# A minibinder against the DUF6894 domain-containing protein of Rhizobium sp. NFR07

Target sequence: MQIFHFNVIYPNKIIPDLEGSAFSDHADAQREAFRSLCSIVANDVEKGRRIEVRQIDVLAPDGSKLHSVTLAELITAVVPFDDDLFFSEVAEQLTRTGELDA

Starting binder: NFSSAEIIIIIIQAILTTVYLAKNPDKFNKSHLELLKELKEDLKEIRKAVKKDSSYVESFAVFGVKDKEAALALLDSLIRIAERFIKKFESQ

Structure prediction before any mutation:
Amino acid sequence: MQIFHFNVIYPNKIIPDLEGSAFSDHADAQREAFRSLCSIVANDVEKGRRIEVRQIDVLAPDGSKLHSVTLAELITAVVPFDDDLFFSEVAEQLTRTGELDA
Amino acid sequence: NFSSAEIIIIIIQAILTTVYLAKNPDKFNKSHLELLKELKEDLKEIRKAVKKDSSYVESFAVFGVKDKEAALALLDSLIRIAERFIKKFESQ
């Protein structure tokens, strides 16, 4: 188990993680940083707010940066990006939800 | 003028908001409506920028978009989707 710190980066501020959390290795810590970024973004989307968060930095105990999880990584992991397939799926959802919500 | 980060964030915001509202239509509220109106105008301004200066296409690489025509198509589709959500809400 190793201690990792997760600093949340906004354009004009950093929310530091002073206590840190224990994980088996880098990969587990990076997965948690990704889940945390998704949670922050999901909350803004649910409330109809602009996404402000830019990234979460994964830090070692000595303060060195091991990895940064970004919004671009979020998109590529969540939606397989094929322009035609993506828009067809969204269009189908709009048609289905309009019918169901009437 | 748009930075690469601004273009990426606006497109991400448009995608995630429209996917969310498509999956959760009962959650569509006034905050979403105002956000969609703002995003539509932002997307139109990005479209103008891309038409005038193809160097902006580089900002679309993260979305798998490799040329000007694909970038304009993505922007046009997002604008149309935003317009459909706005019309749906205002017709209720």

Every structure and binding outcome here is computed rather than measured.

## Helix 1 and the target's hydrophobic surface

The p.Leu16Asp/p.Val19Ala/p.Ala22Val/p.Asp42Glu mutant is predicted to bind worse than the starting design, our baseline. Leu16 rests against target Leu74 and Ile75, whereas aspartate only grazes target Val41, Val45 and Ile75. A charge on this greasy surface is the likeliest culprit, though it is not tested alone.

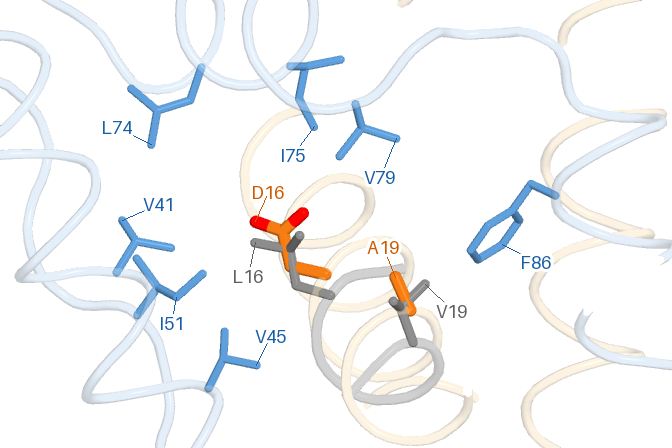
p.Leu16Asp and p.Val19Ala near target Val45, Leu74, Ile75 and Phe86, with old side chains gray, new ones orange and target residues blue. Only one of the repeated predictions is pictured each time, with dashes for its possible hydrogen bonds; the text goes by what most predictions agree on, which may be fewer bonds.

For p.Ile9Met/p.Ile15Pro/p.Leu74Phe/p.Ile81Arg, the model gives impaired binding and a shifted pose. Residue 9 leaves target Arg54 for Ile51 and Leu71, and arginine at 81 loses target Val90. Pro15 may also distort helix 1, since proline lacks a backbone hydrogen-bond donor.

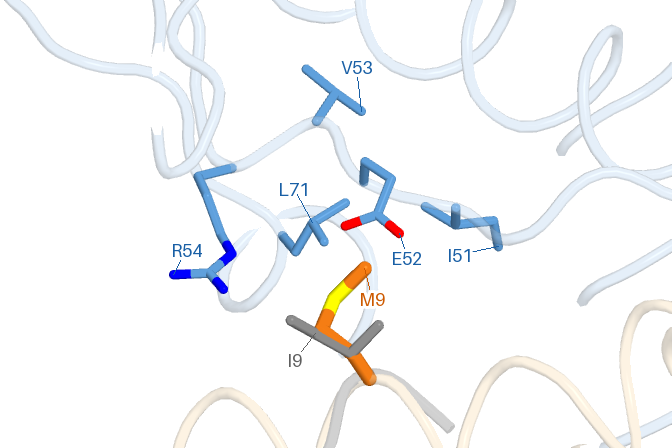
p.Ile9Met near target Ile51, Arg54 and Leu71.

## Around target Arg50 and Arg54

The p.Ala5Glu/p.Asp42Glu mutant is expected to bind more tightly and becomes the baseline. Ala5 has no stable partner, but glutamate reaches target Arg54 for a salt bridge, while residue 42 keeps its bridge to target Arg50. Binder Arg84 and Lys88 also pick up target Leu94 and Thr97. The new charge pair is a plausible cause, although the mutations come together.

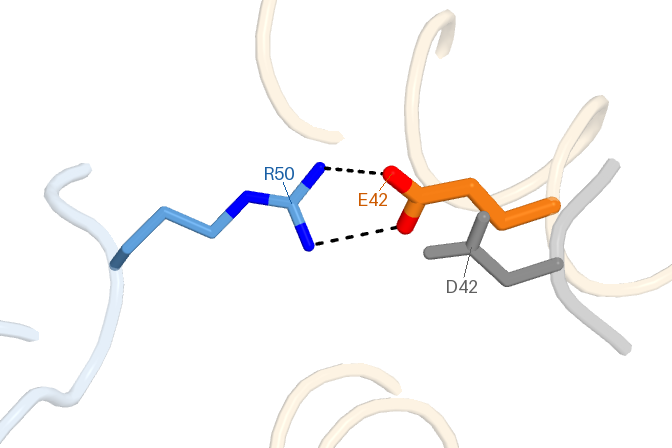
p.Asp42Glu beside target Arg50.

With p.Ala22Gln/p.Leu35Tyr/p.Ile81Val/p.Arg84Met, computed binding falls. Tyr35 adds target Arg49 to leucine's partners, Gly48 and Arg50, but the binder moves. Residue 22 lets go of target Gln93 and Thr97, residues 81 and 84 of Leu94, and Leu16 of Ile75, losses that probably outweigh the gain.

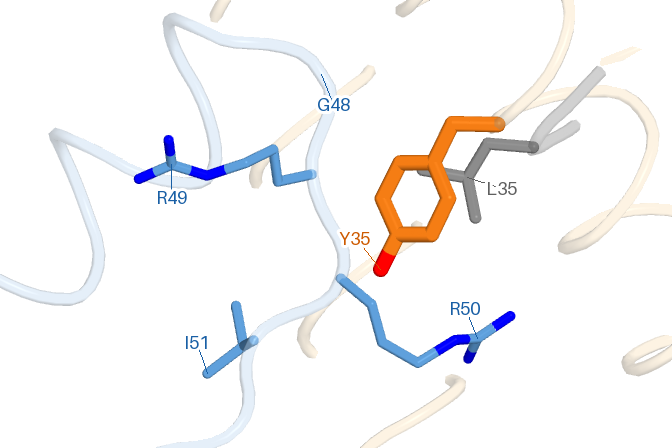
p.Leu35Tyr against target Gly48, Arg49 and Arg50.

Predicted binding is essentially unaltered by p.Gln13Asn/p.Ile15Val, so the baseline stays. The shorter Asn13 keeps the hydrogen bond to the backbone of target Ile51 but loses the one to Arg49. Val15 retains target Phe86 and gives up Phe81. The lost contacts appear dispensable here.

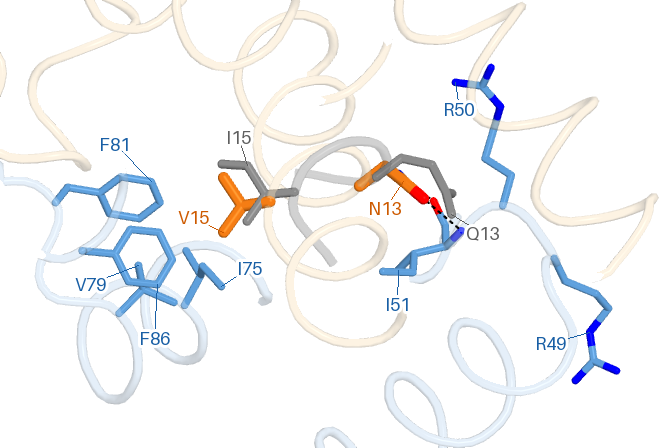
p.Gln13Asn and p.Ile15Val near target Arg49, Ile51, Phe81 and Phe86.

The p.Leu35Phe/p.Val62Ala/p.Ser77Asn/p.Arg84His mutant is predicted to bind far worse. Phe35 reaches target Arg49, as tyrosine did, and binder Gln13 loses its hold on Arg49 and Arg50. Ala62 no longer reaches target Ala72. An aromatic at 35 may crowd this loop, but the contacts do not explain so large a drop.

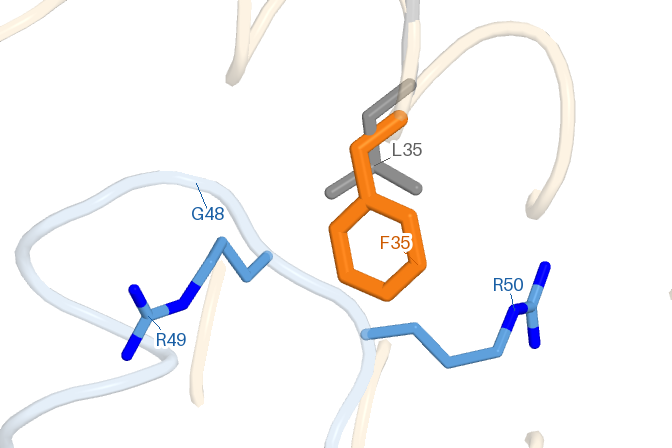
p.Leu35Phe against target Gly48, Arg49 and Arg50.

## Helices 1 and 4 along the target's C-terminal stretch

For p.Ile15Val/p.Leu39Ala/p.Leu74Met/p.Phe85Tyr, the model gives weaker binding. Val15 again loses target Phe81, which was tolerated earlier, and Ala39 gives up a faint touch on target Arg50. Met74 and Tyr85 keep their partners, target Phe87 and Leu94. The contacts offer no clear cause.

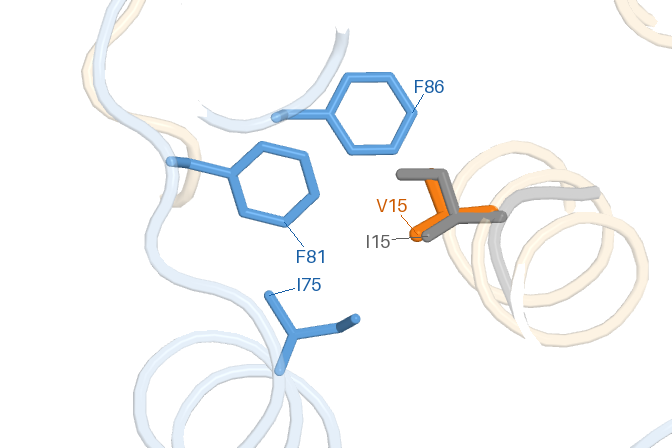
p.Ile15Val near target Ile75, Phe81 and Phe86.

The p.Ile9Val/p.Val19Met/p.Tyr20Phe/p.Ile81Glu mutant is expected to bind more tightly and becomes the baseline. Val9 keeps target Arg54 but drops Leu71, the longer Met19 reaches target Gln93, Phe20 still covers target Val45 and Glu46, and Glu81 keeps target Leu94 but not Val90. Binder Glu5 now also lies against Arg54, and Lys27 forms a salt bridge with Glu46. These gains may outweigh the contacts that binder Ala22, Arg84 and Phe85 lose, but no single mutation can take the credit.

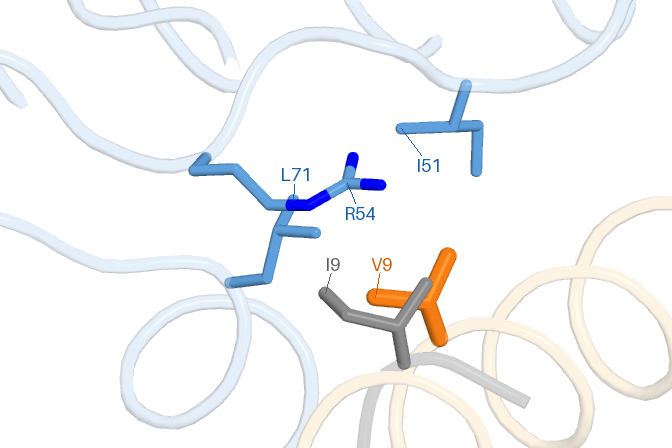
p.Ile9Val near target Ile51, Arg54 and Leu71.

## The rim at target Gly48 and Leu94

With p.Ser31Tyr/p.Leu39Ile, computed binding is unchanged, although the binder settles differently. Tyr31 lies against target Gly48 as serine does, and residue 39 still only brushes target Arg50. The ring finds no additional partner.

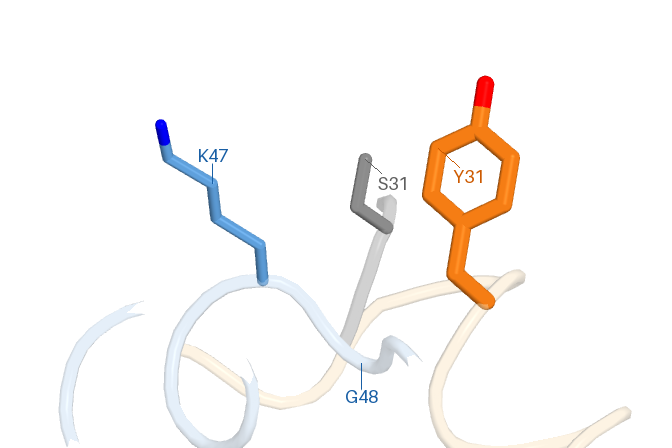
p.Ser31Tyr beside target Lys47 and Gly48.

The p.Ser31His/p.Glu81Asn mutant is predicted to match the baseline. His31 keeps target Gly48 and Asn81 keeps target Leu94, suggesting that the negative charge at 81 is not needed.

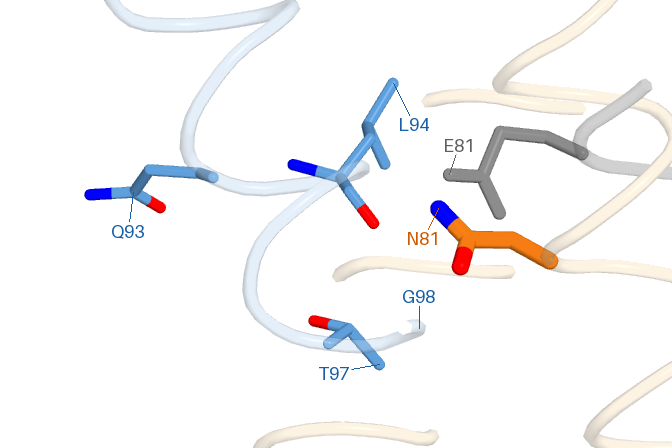
p.Glu81Asn near target Gln93, Leu94 and Thr97.

## Target Ile75 and the surrounding edges

For p.Ile12Met/p.Phe20Ile/p.Glu42Gln/p.Phe63Leu, the model gives impaired binding in an altered pose. Met12 adds target Ile51 to Leu71 and Ile75, and Leu63 stays on Ile75. However, Ile20 loses target Glu46, and Gln42 reduces the salt bridge with target Arg50 to a hydrogen bond. Reshaped hydrophobic packing may be the cost.

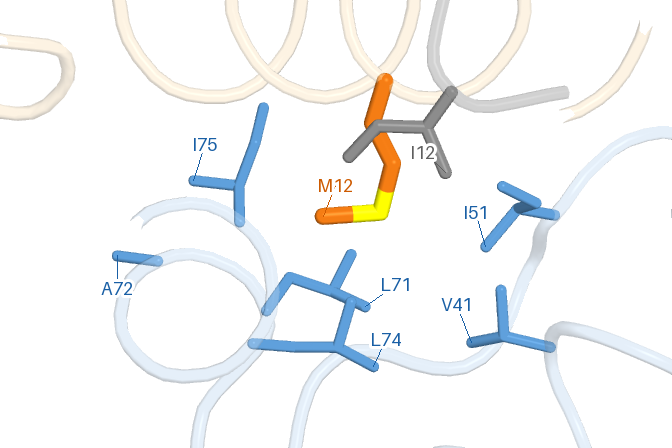
p.Ile12Met among target Ile51, Leu71 and Ile75.

The p.Ala22Asp/p.Ser31Ala mutant is expected to bind about as tightly as the baseline. Residue 22 loses only a marginal contact with target Gln93, and alanine at 31 suffices to meet target Gly48.

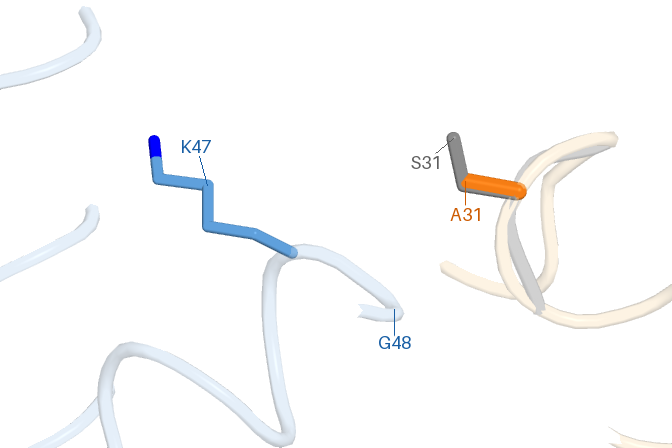
p.Ser31Ala near target Lys47 and Gly48, with the old binder laid onto the new pose.

With p.Glu42Gln/p.Arg84Thr, computed binding holds level despite some repositioning. Gln42 again hydrogen-bonds to target Arg50, and Thr84 gives up slight contacts with target Thr97 and Asp101. A neutral partner at 42 seems adequate, which points to the other mutations in the earlier Gln42 mutant.

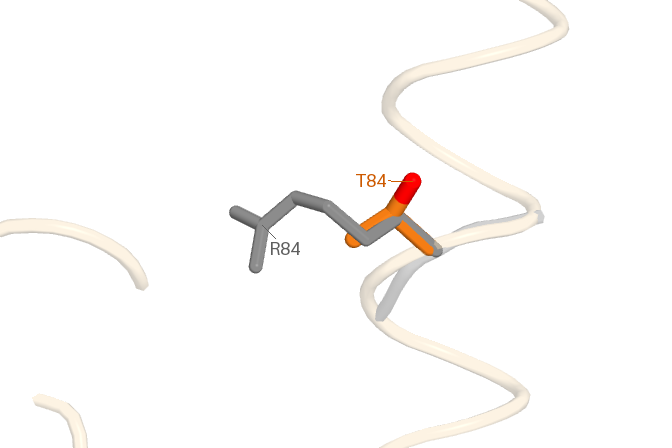
p.Arg84Thr, with the old binder laid onto the new pose and no target residue close enough to draw.

The p.Glu5Tyr/p.Ile12Trp/p.Glu38Ala/p.Glu81Trp mutant is predicted to bind worse. Trp12 spreads onto target Val41, Ile51 and Leu74, and Trp81 trades target Leu94 for Phe87 and Val90. But the binder shifts, its Phe63 leaves target Ile75, and the salt bridges from 5 to target Arg54 and from 38 to Arg50 disappear. Extra bulk apparently cannot make up for this.

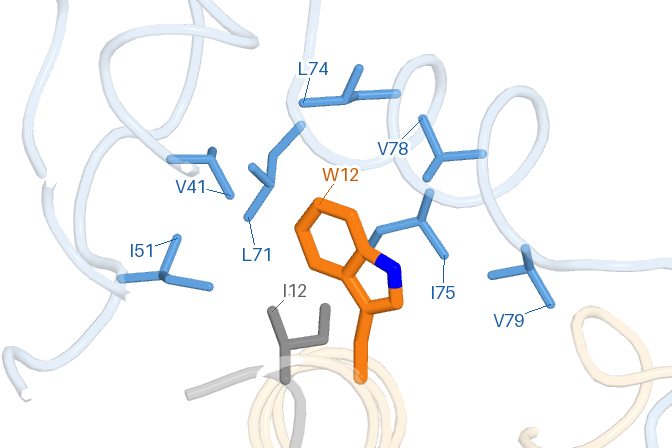
p.Ile12Trp among target Val41, Ile51, Leu71, Leu74 and Ile75.

For p.Val62Pro/p.Ser77Tyr, the model gives unaltered binding. Pro62 only skims target Ala72, which valine contacts firmly, while Tyr77 reaches target Phe86 and Val90 where serine has no lasting contact. The effects may cancel, or both may be small.

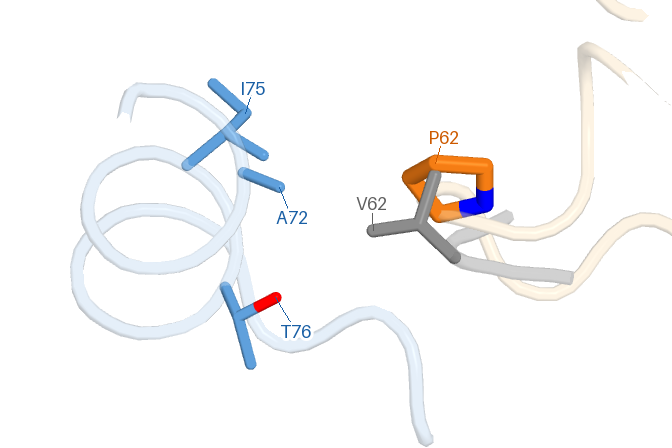
p.Val62Pro near target Ala72, Ile75 and Thr76.

## Around target Val45

The p.Ile12Phe/p.Leu16Trp/p.Leu39Glu/p.Glu42Gln mutant is expected to bind less tightly. Phe12 swaps target Leu71 for Leu74, and Trp16 leaves target Ile75 for a broad patch including Val41, Val45 and Leu94. The binder is displaced, and neither 39 nor 42 engages target Arg50. The rings are probably too large for the original fit.

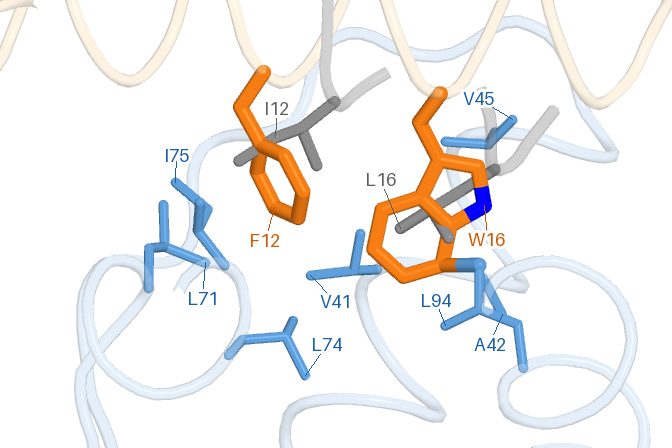
p.Leu16Trp and p.Ile12Phe among target Val41, Val45, Leu74 and Ile75.

With p.Ile10Gln/p.Phe20Arg, computed binding is far weaker, and the binder cannot be placed reliably, so its new contacts are unknown. Ile10 is only in glancing contact with target Arg50, whereas Phe20 covers target Val45 and Glu46. Losing that ring could be responsible, but so could a polar residue at 10 disturbing the binder's fold.

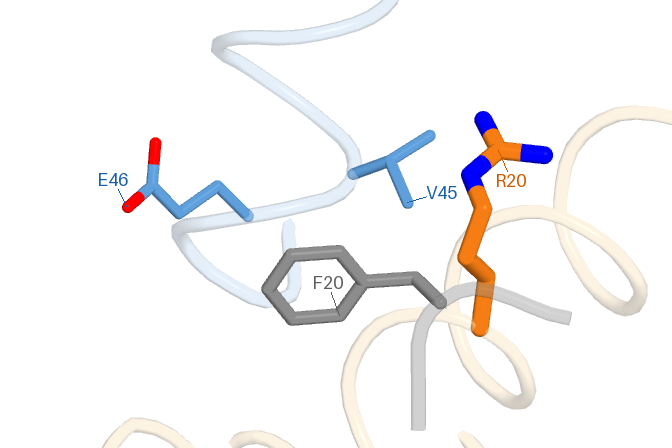
p.Phe20Arg near target Val45 and Glu46, with the mutant laid onto the earlier design's pose.

The p.Leu16Ala/p.Ser31Leu/p.His32Asp/p.Ser77Asn mutant is predicted to bind worse, and it sits differently. Ala16 loses target Ile75, and Leu31 only grazes target Lys47 and Gly48. His32 hydrogen-bonds to the backbone of target Val45, Glu46 and Gly48, while aspartate makes none of these bonds, probably because it cannot donate to carbonyls. The losses at 16 and 32 are both plausible causes.

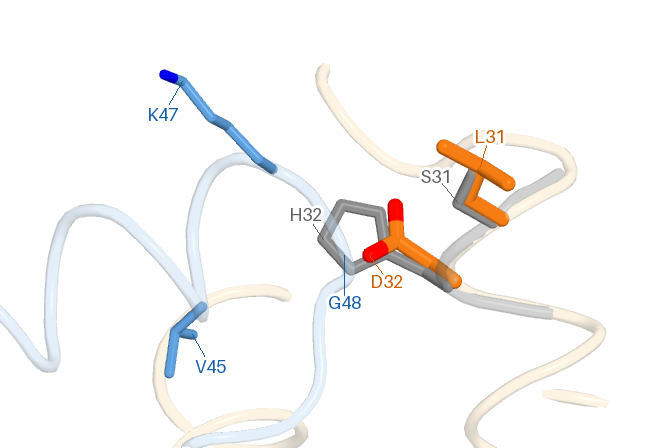
p.His32Asp and p.Ser31Leu near target Val45, Lys47 and Gly48, with the old binder laid onto the new pose.

## The whole interface

The best design carries p.Ala5Glu/p.Ile9Val/p.Val19Met/p.Tyr20Phe/p.Asp42Glu/p.Ile81Glu. It is predicted to bind far better than the start, with a confidently modelled interface.

Final binder: NFSSEEIIVIIIQAILTTMFLAKNPDKFNKSHLELLKELKEELKEIRKAVKKDSSYVESFAVFGVKDKEAALALLDSLIREAERFIKKFESQ

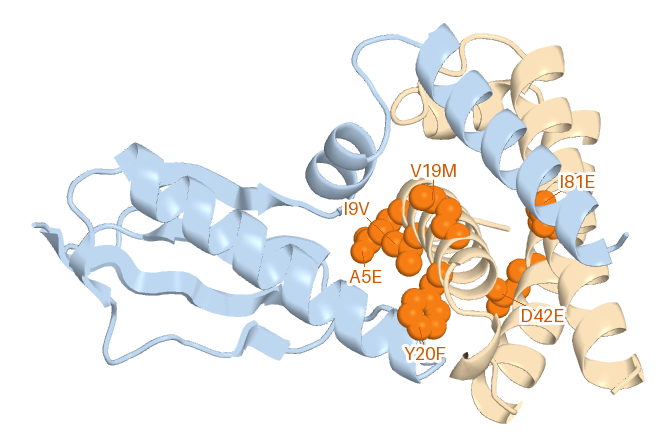
The final complex, with the target pale blue, the binder pale orange and side chains that differ from the start as orange spheres.

The predictions favor medium-sized aliphatic residues at binder positions 12 and 16, joined by Phe63, against target Leu71 and Ile75, and an aromatic at 20 over target Val45 and Glu46. Around the target's Gly48 loop, they favor backbone hydrogen bonds from His32 and an amide at 13, with leucine at 35. Acids at 5 and 38 and an acid or amide at 42 suit target Arg54 and Arg50, while binder Lys27 complements target Glu46 and Met19 reaches Gln93. Positions 22, 31 and 81 tolerate several side chains.

Since the mutations come in groups, the warnings are inferences: avoid charge at 16 or 20, aspartate at 32, proline within helix 1, and large rings at 12, 16 or 35. Those rings touch more of the target, yet every mutant carrying one is predicted to bind worse.